The site on this DUF6998 domain-containing protein from Enterobacteriaceae posed a mixed chemical problem: a strand with backbone groups available for hydrogen bonding lay beside a hydrophobic patch rimmed by charged and polar side chains.

Target sequence: MSAREAYRQYREAVTACKGIFARGGNVTGDYGEHLVKQLYGGELLPNSHKSADVRLGDGTLLQVKTRVNKTQLGGIRSWDFDYLIGIQLNDDAEVMLAVRVPGDDANLLI

Starting minibinder, 77 residues: MSRMATTVDAIRGNATLRVEIDDEGIFRLTMRLGDREKTITVRHESPDGDPRRMSLDEFFDIISNAVEELEADLLAQ

The predicted pose of the binder on its target:
């Protein structure tokens, strides 16, 4: 398979994700937020929101960090959220580990 | 010794996980799988000397690596 064909297949997959869960940013991050919304409910916040990704019906704010295997995560720019949710996927997009950390505790550690 | 414990809720398949972290950067992880249980202790070594200062990647790597070790150990029993 040529590099051009490999890149074309990647672009087709990105387009498919946008039709289902992706919102134009990091596809892996958008998928993790989708999973969190499926699990806890609530509402996805705009990508421009500085501190949280999901707001639950009771107002609880969640920051979601998602990785495939042990890829690097981005940093946290604002700690103004109630829980940090970490999701580790494998190459088959299965959830291998999910963690929930109170935001205040995560802020003290990280 | 430890003056504070931070409890992290963690999920791995059918395993029950408890993660406790003290102010010295010591992680205590307990996994139960069925009727089998094991605890391990992992110390975070901060490069700047603050025992509780870690990167986001270090935080999740410590938990993920410990969970993999615990699962392998419990399945081998």

All structures and outcomes here were computed, and none was checked by experiment.

The binder's first strand paired with target A98 and R100, while its helix laid L56, F59, F60 and I63 against the hydrophobic patch. Each variant was made from the best design so far, and its replacements were kept only where stated.

## Variant 1: I11T, D57N

The pair I11T and D57N was predicted to bind better than the start. On the binder's strand, T11 kept the backbone hydrogen bond to target A98. On the helix, N57 kept the bond to the target's L73 backbone and added one to that of T71, plausibly because an amide can donate hydrogen bonds as well as accept them. Both replacements were carried forward, their separate effects unknown.

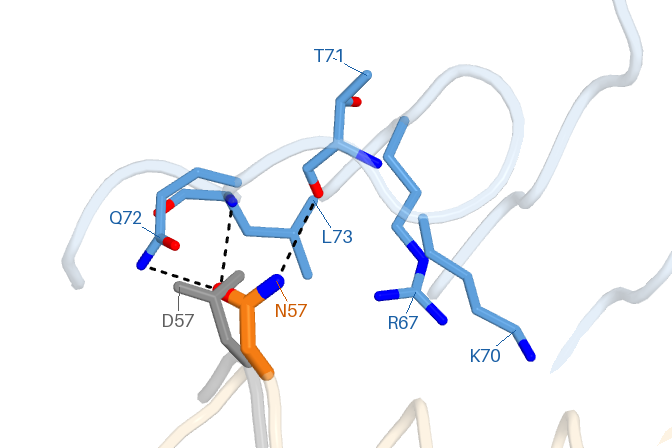
D57N beside target T71, Q72 and L73, with the old side chain gray, the new one orange and target residues blue. Only one of the repeated predictions is pictured each time, with dashes for its possible hydrogen bonds; the discussion ignores those that don't recur across predictions.

## Variant 2: T6I, R12A, F59T

Together, T6I, R12A and F59T were computed to be unfavorable. Binder I6 added contact with target L108, but A12 only grazed target M96, and T59 traded target V101 and I110 for L109. Shrinking two large side chains probably cost more than the isoleucine supplied.

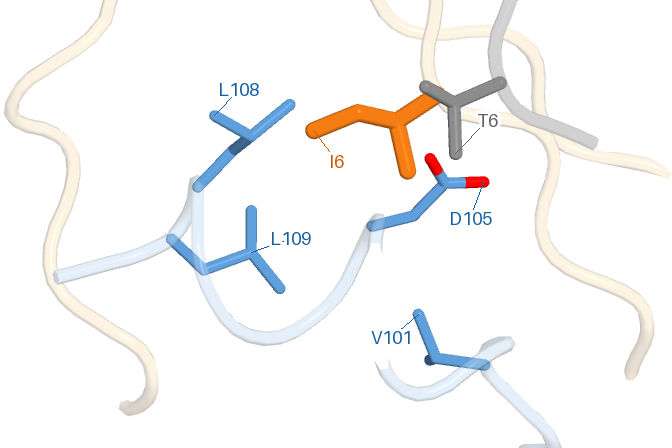
T6I with target V101, D105, L108 and L109.

## Variant 3: T6Y, D9Y, F60Q

With T6Y, D9Y and F60Q, the design was predicted to bind far worse. The binder shifted, and none of the new residues held a lasting contact. Binder F60 had rested on target L73, L84, G86 and V99, a surface likely ill suited to a polar amide, though the strand tyrosines may also have contributed.

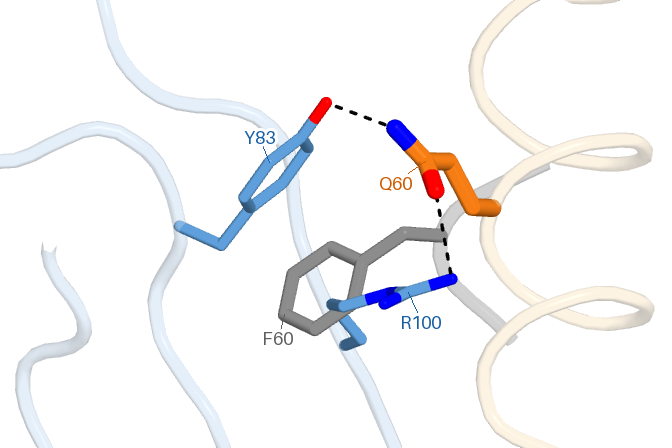
F60Q with target Y83 and R100, the old binder overlaid on the new pose.

## Variant 4: T6N, D9W, N57W

The combination of T6N, D9W and N57W was far inferior by the score. Binder N6 let go of target D105 and L109, and W9 met target L39 instead of pairing with R100, suggesting a disturbed strand. On the helix, W57 still touched target Q72 but lost the hydrogen bonds to that loop.

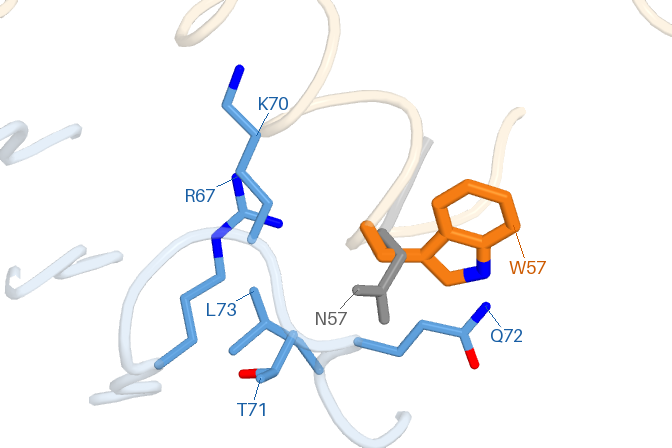
N57W with target T71, Q72 and L73.

## Variant 5: R52T, N57D

R52T with the reversion N57D was predicted to be harmless, but brought no gain and was not kept. In the binder's loop, T52 loosened contact with target L109. Binder D57 lost the bond to target T71, while binder E68 regained a salt bridge to target K70. The extra bond from asparagine therefore seemed dispensable.

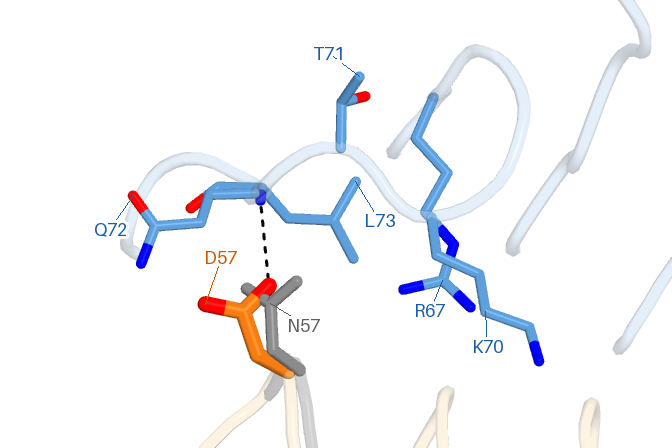
N57D with target K70, T71, Q72 and L73.

## Variant 6: A10W, F59L

A10W and F59L were computed to be strongly unfavorable. Binder A10 had sat against target V99, whereas W10 leaned on target A98, and neighboring T11 lost its backbone bond there. The bulky indole may have pried the strands apart. On the helix, L59 kept target I110 but no longer reached V101.

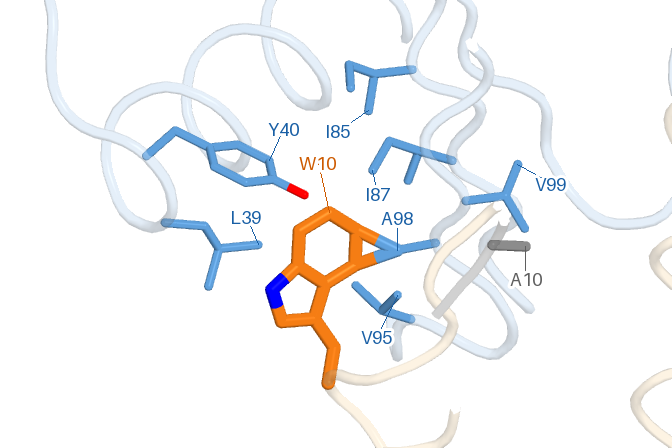
A10W with target L39, Y40, A98 and V99, the old binder overlaid on the new pose.

## Variant 7: D9Y, F60V, N65W

The variant carrying D9Y, F60V and N65W was predicted to bind far worse. It could not be placed reliably, so no new contacts explained the result. The original binder residues had paired with target R100, covered the hydrophobic patch and hydrogen-bonded to target K70, respectively.

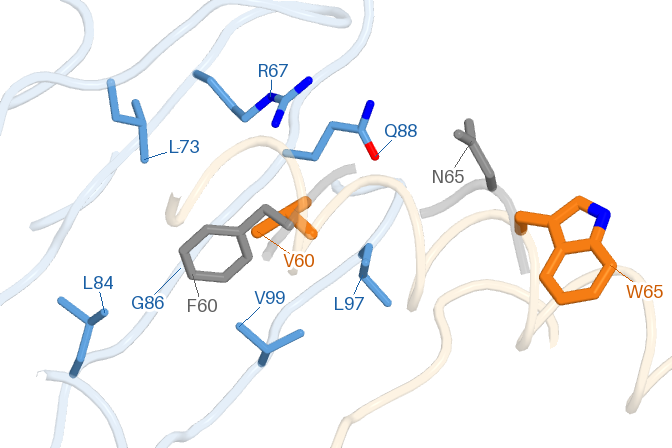
F60V and N65W with target R67, L73, L84, Q88 and V99.

## Variant 8: T11I, N57L, S64A

T11I, N57L and S64A were jointly predicted to be harmful. Binder I11 preserved the strand pairing, but L57 could not hydrogen-bond to the target's T71 and L73 backbone, and A64 lacked the hydroxyl that had engaged target Q88. Leaving these polar groups without partners was a plausible cost.

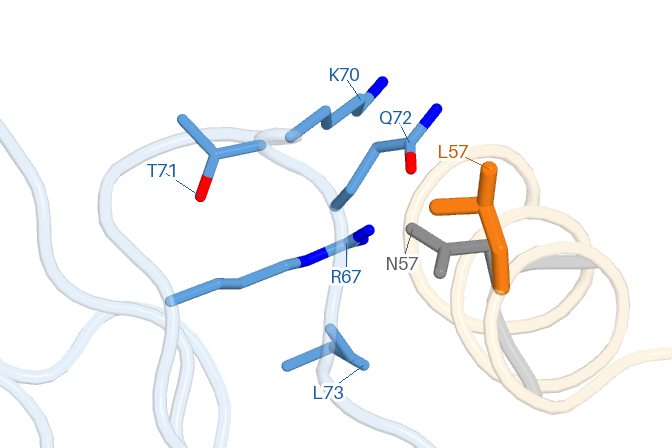
N57L with target T71, Q72 and L73.

## Variant 9: D9A, M54S, E68Y

By the score, D9A, M54S and E68Y made a far inferior design. Binder A9 lost the salt bridge to target R100, and S54 lost side-chain packing with target L109, although both kept their backbone bonds. Binder Y68 found no stable partner where glutamate had brushed target K70. Which loss mattered was unclear.

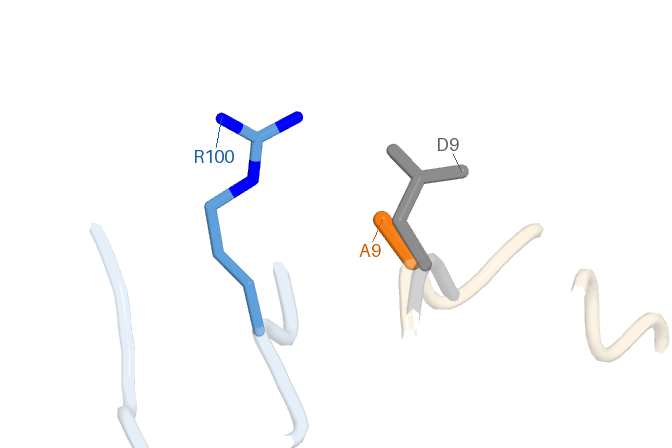
D9A with target R100.

## Variant 10: A10L, R12N, N57G

Introducing A10L, R12N and N57G was computed to be unfavorable. Binder L10 only skimmed target V99, N12 lost target M96, and G57 gave up the bonds to target T71 and L73. Leucine may have fitted poorly between the partners, and glycine also tends to destabilize helices.

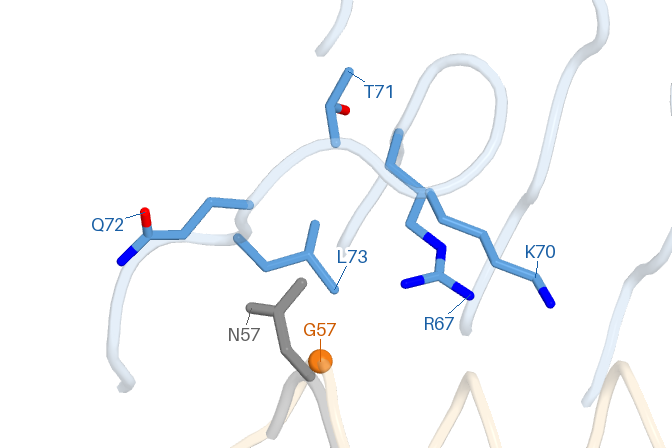
N57G with target R67, T71, Q72 and L73.

## Variant 11: R52L, M54L, L70D

R52L, M54L and L70D were predicted to be very harmful. The binder's loop rearranged: L52 left target L109, and the backbone of L54 bonded to target L108 and I110 instead of L109. Binder F59 and F60 lost target I110 and L84, respectively. Binder position 70 made no regular target contact before or after, so any effect there was probably indirect.

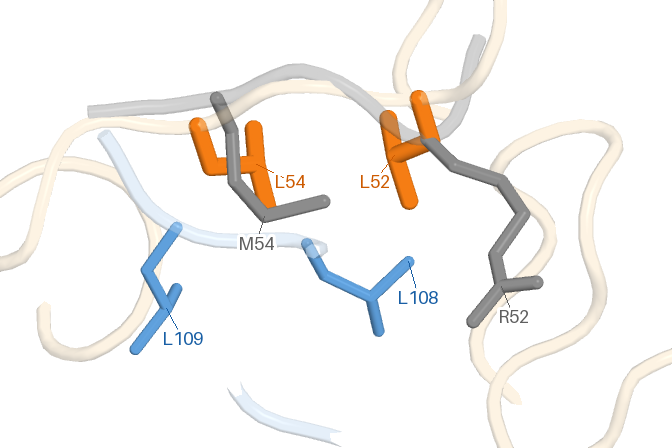
M54L and R52L with target L108 and L109.

## Variant 12: I21M, S55F

After I21M and S55F, the design was predicted to bind far worse. On the binder's second strand, M21 lost contact with target L109. In the loop, F55 settled against target I110, while binder L56 lost both I110 and I76 of the target. The new ring may have displaced an already well-seated leucine.

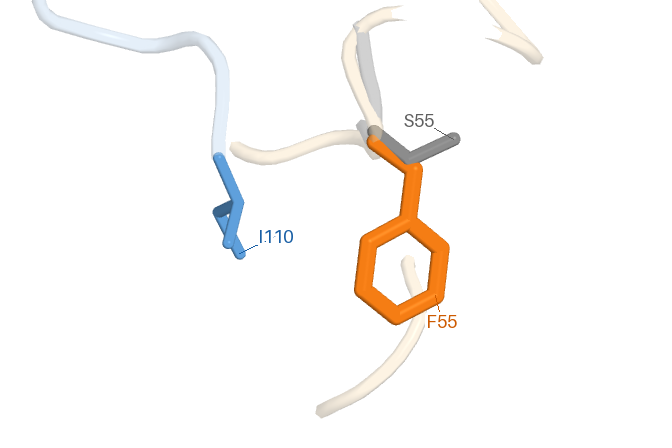
S55F with target I110.

## Variant 13: D9E, M54P, V67S

D9E, M54P and V67S were superior by the score and were carried forward. Binder E9 kept the backbone bond to target R100 without the salt bridge, P54 lost the backbone bond to target L109, and S67 remained marginal to target L97. Elsewhere, binder N57 gained packing with target L73, and binder E68 bridged to target K70. This mix of losses and gains did not clearly explain the improvement.

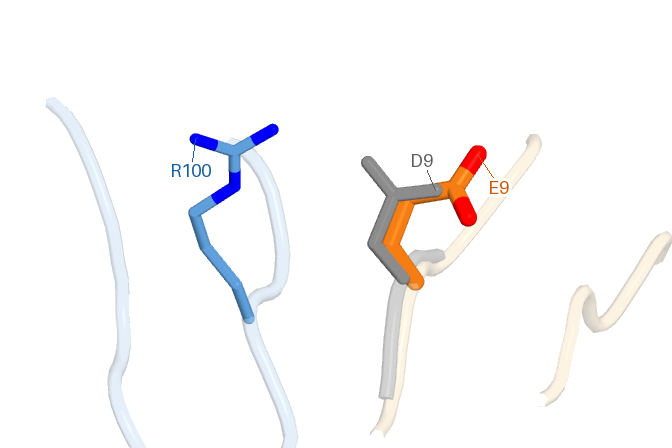
D9E with target R100.

## Variant 14: R12Y, H44F, D73E

The set R12Y, H44F and D73E was computed to be favorable and was kept. Binder Y12 covered target L97 as well as M96, and adjacent G13 gained a backbone bond to target M96, extending the strand pairing. Binder positions 44 and 73 stayed out of steady contact, so the visible change centered on the tyrosine, though its effect was not isolated.

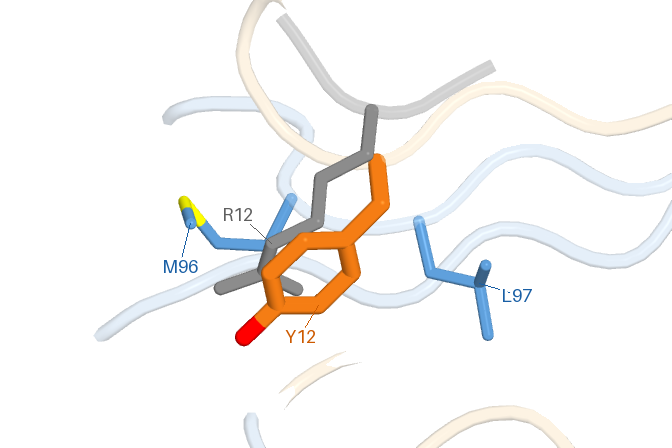
R12Y with target M96 and L97.

## Variant 15: E9S, Y12R

E9S with the reversion Y12R was predicted to bind worse. Binder S9 retained the backbone bond to target R100, but R12 made only glancing contact with target M96 and L97, and the bond from binder G13 disappeared. This supported a role for the aromatic ring, without excluding a cost from serine.

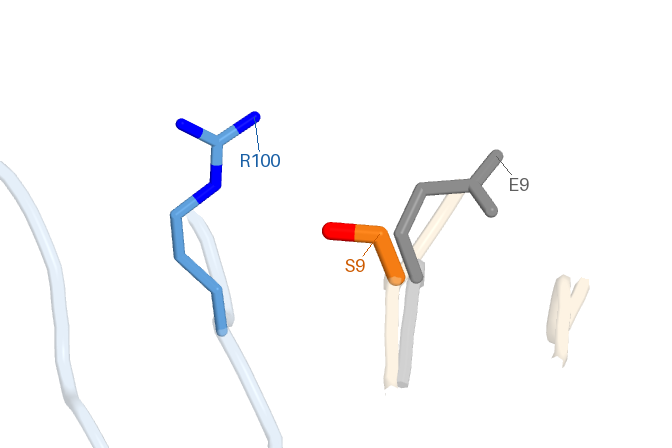
E9S with target R100.

## Variant 16: F59L, S67R

The helix replacements F59L and S67R were predicted to be very harmful. Binder L59 kept only target L109, losing V101 and I110, probably because leucine spans less surface than phenylalanine. The binder's new R67 hardly reached target M96 and L97, while binder Y12 lost target L97 and binder G13 lost its backbone bond. A salt bridge gained between binder E9 and target R100 did not compensate.

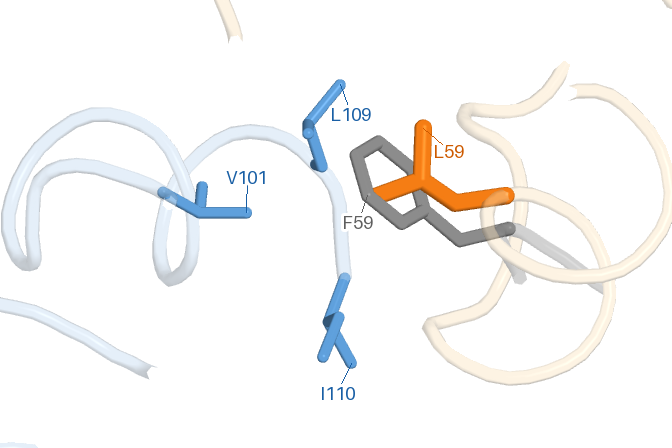
F59L with target V101, L109 and I110.

## Variant 17: T11A, N65Y, S67D

T11A, N65Y and S67D left the design far inferior by the score. Binder A11 still paired with target A98, but Y65 lost the hydrogen bond to target K70. Binder D67 put a carboxylate against hydrophobic target L97, a likely mismatch, and binder Y12 came away from target M96 and L97.

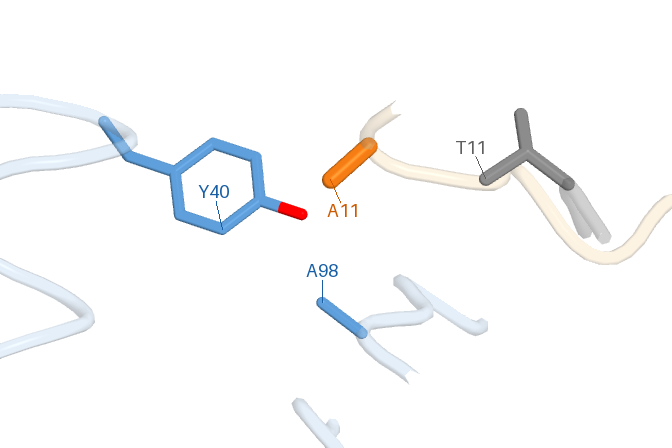
T11A with target Y40 and A98, the old binder overlaid on the new pose.

## The final design

Variant 14 was the best overall, with a confidently modelled interface, and was predicted to bind far better than the start. It carried D9E, I11T, R12Y, H44F, M54P, D57N, V67S and D73E.

Final sequence: MSRMATTVEATYGNATLRVEIDDEGIFRLTMRLGDREKTITVRFESPDGDPRRPSLNEFFDIISNASEELEAELLAQ

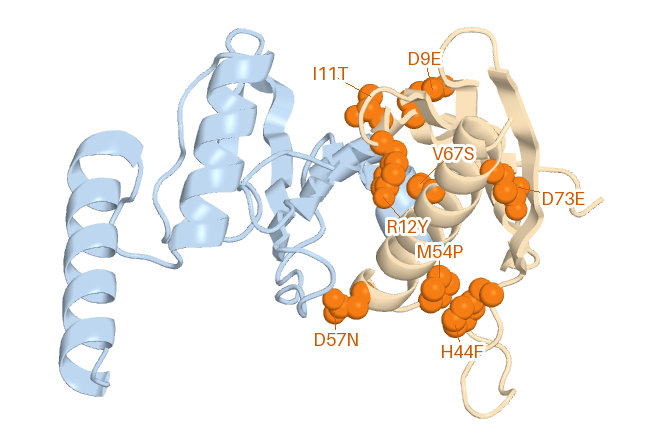
The final complex, with the target pale blue, the binder pale orange and side chains that differ from the start as orange spheres.

## What the predictions favored

Because replacements came in groups, these preferences remained inferences. The predictions favored a binder strand paired through positions 9, 11 and 13 with target R100, A98 and M96. The preferred side chains were acidic at 9, though its salt bridge was dispensable, small at 10, and aromatic at 12, over target M96 and L97.

On the binder's helix, they favored hydrophobic L56 and I63 together with F59, spanning target V101, L109 and I110, and F60, covering target L73, G86 and V99. Polar residues suited the rim: asparagine or aspartate at binder position 57 for the target's L73 backbone, and binder D61, S64 and N65 for target R67, Q88 and K70, respectively.

The predictions argued against shrinking either helix phenylalanine, placing bulky rings at binder positions 9, 10, 55 or 65, removing the hydrogen-bonding side chains at 57 and 64, and putting a charge at binder position 67 beside target L97.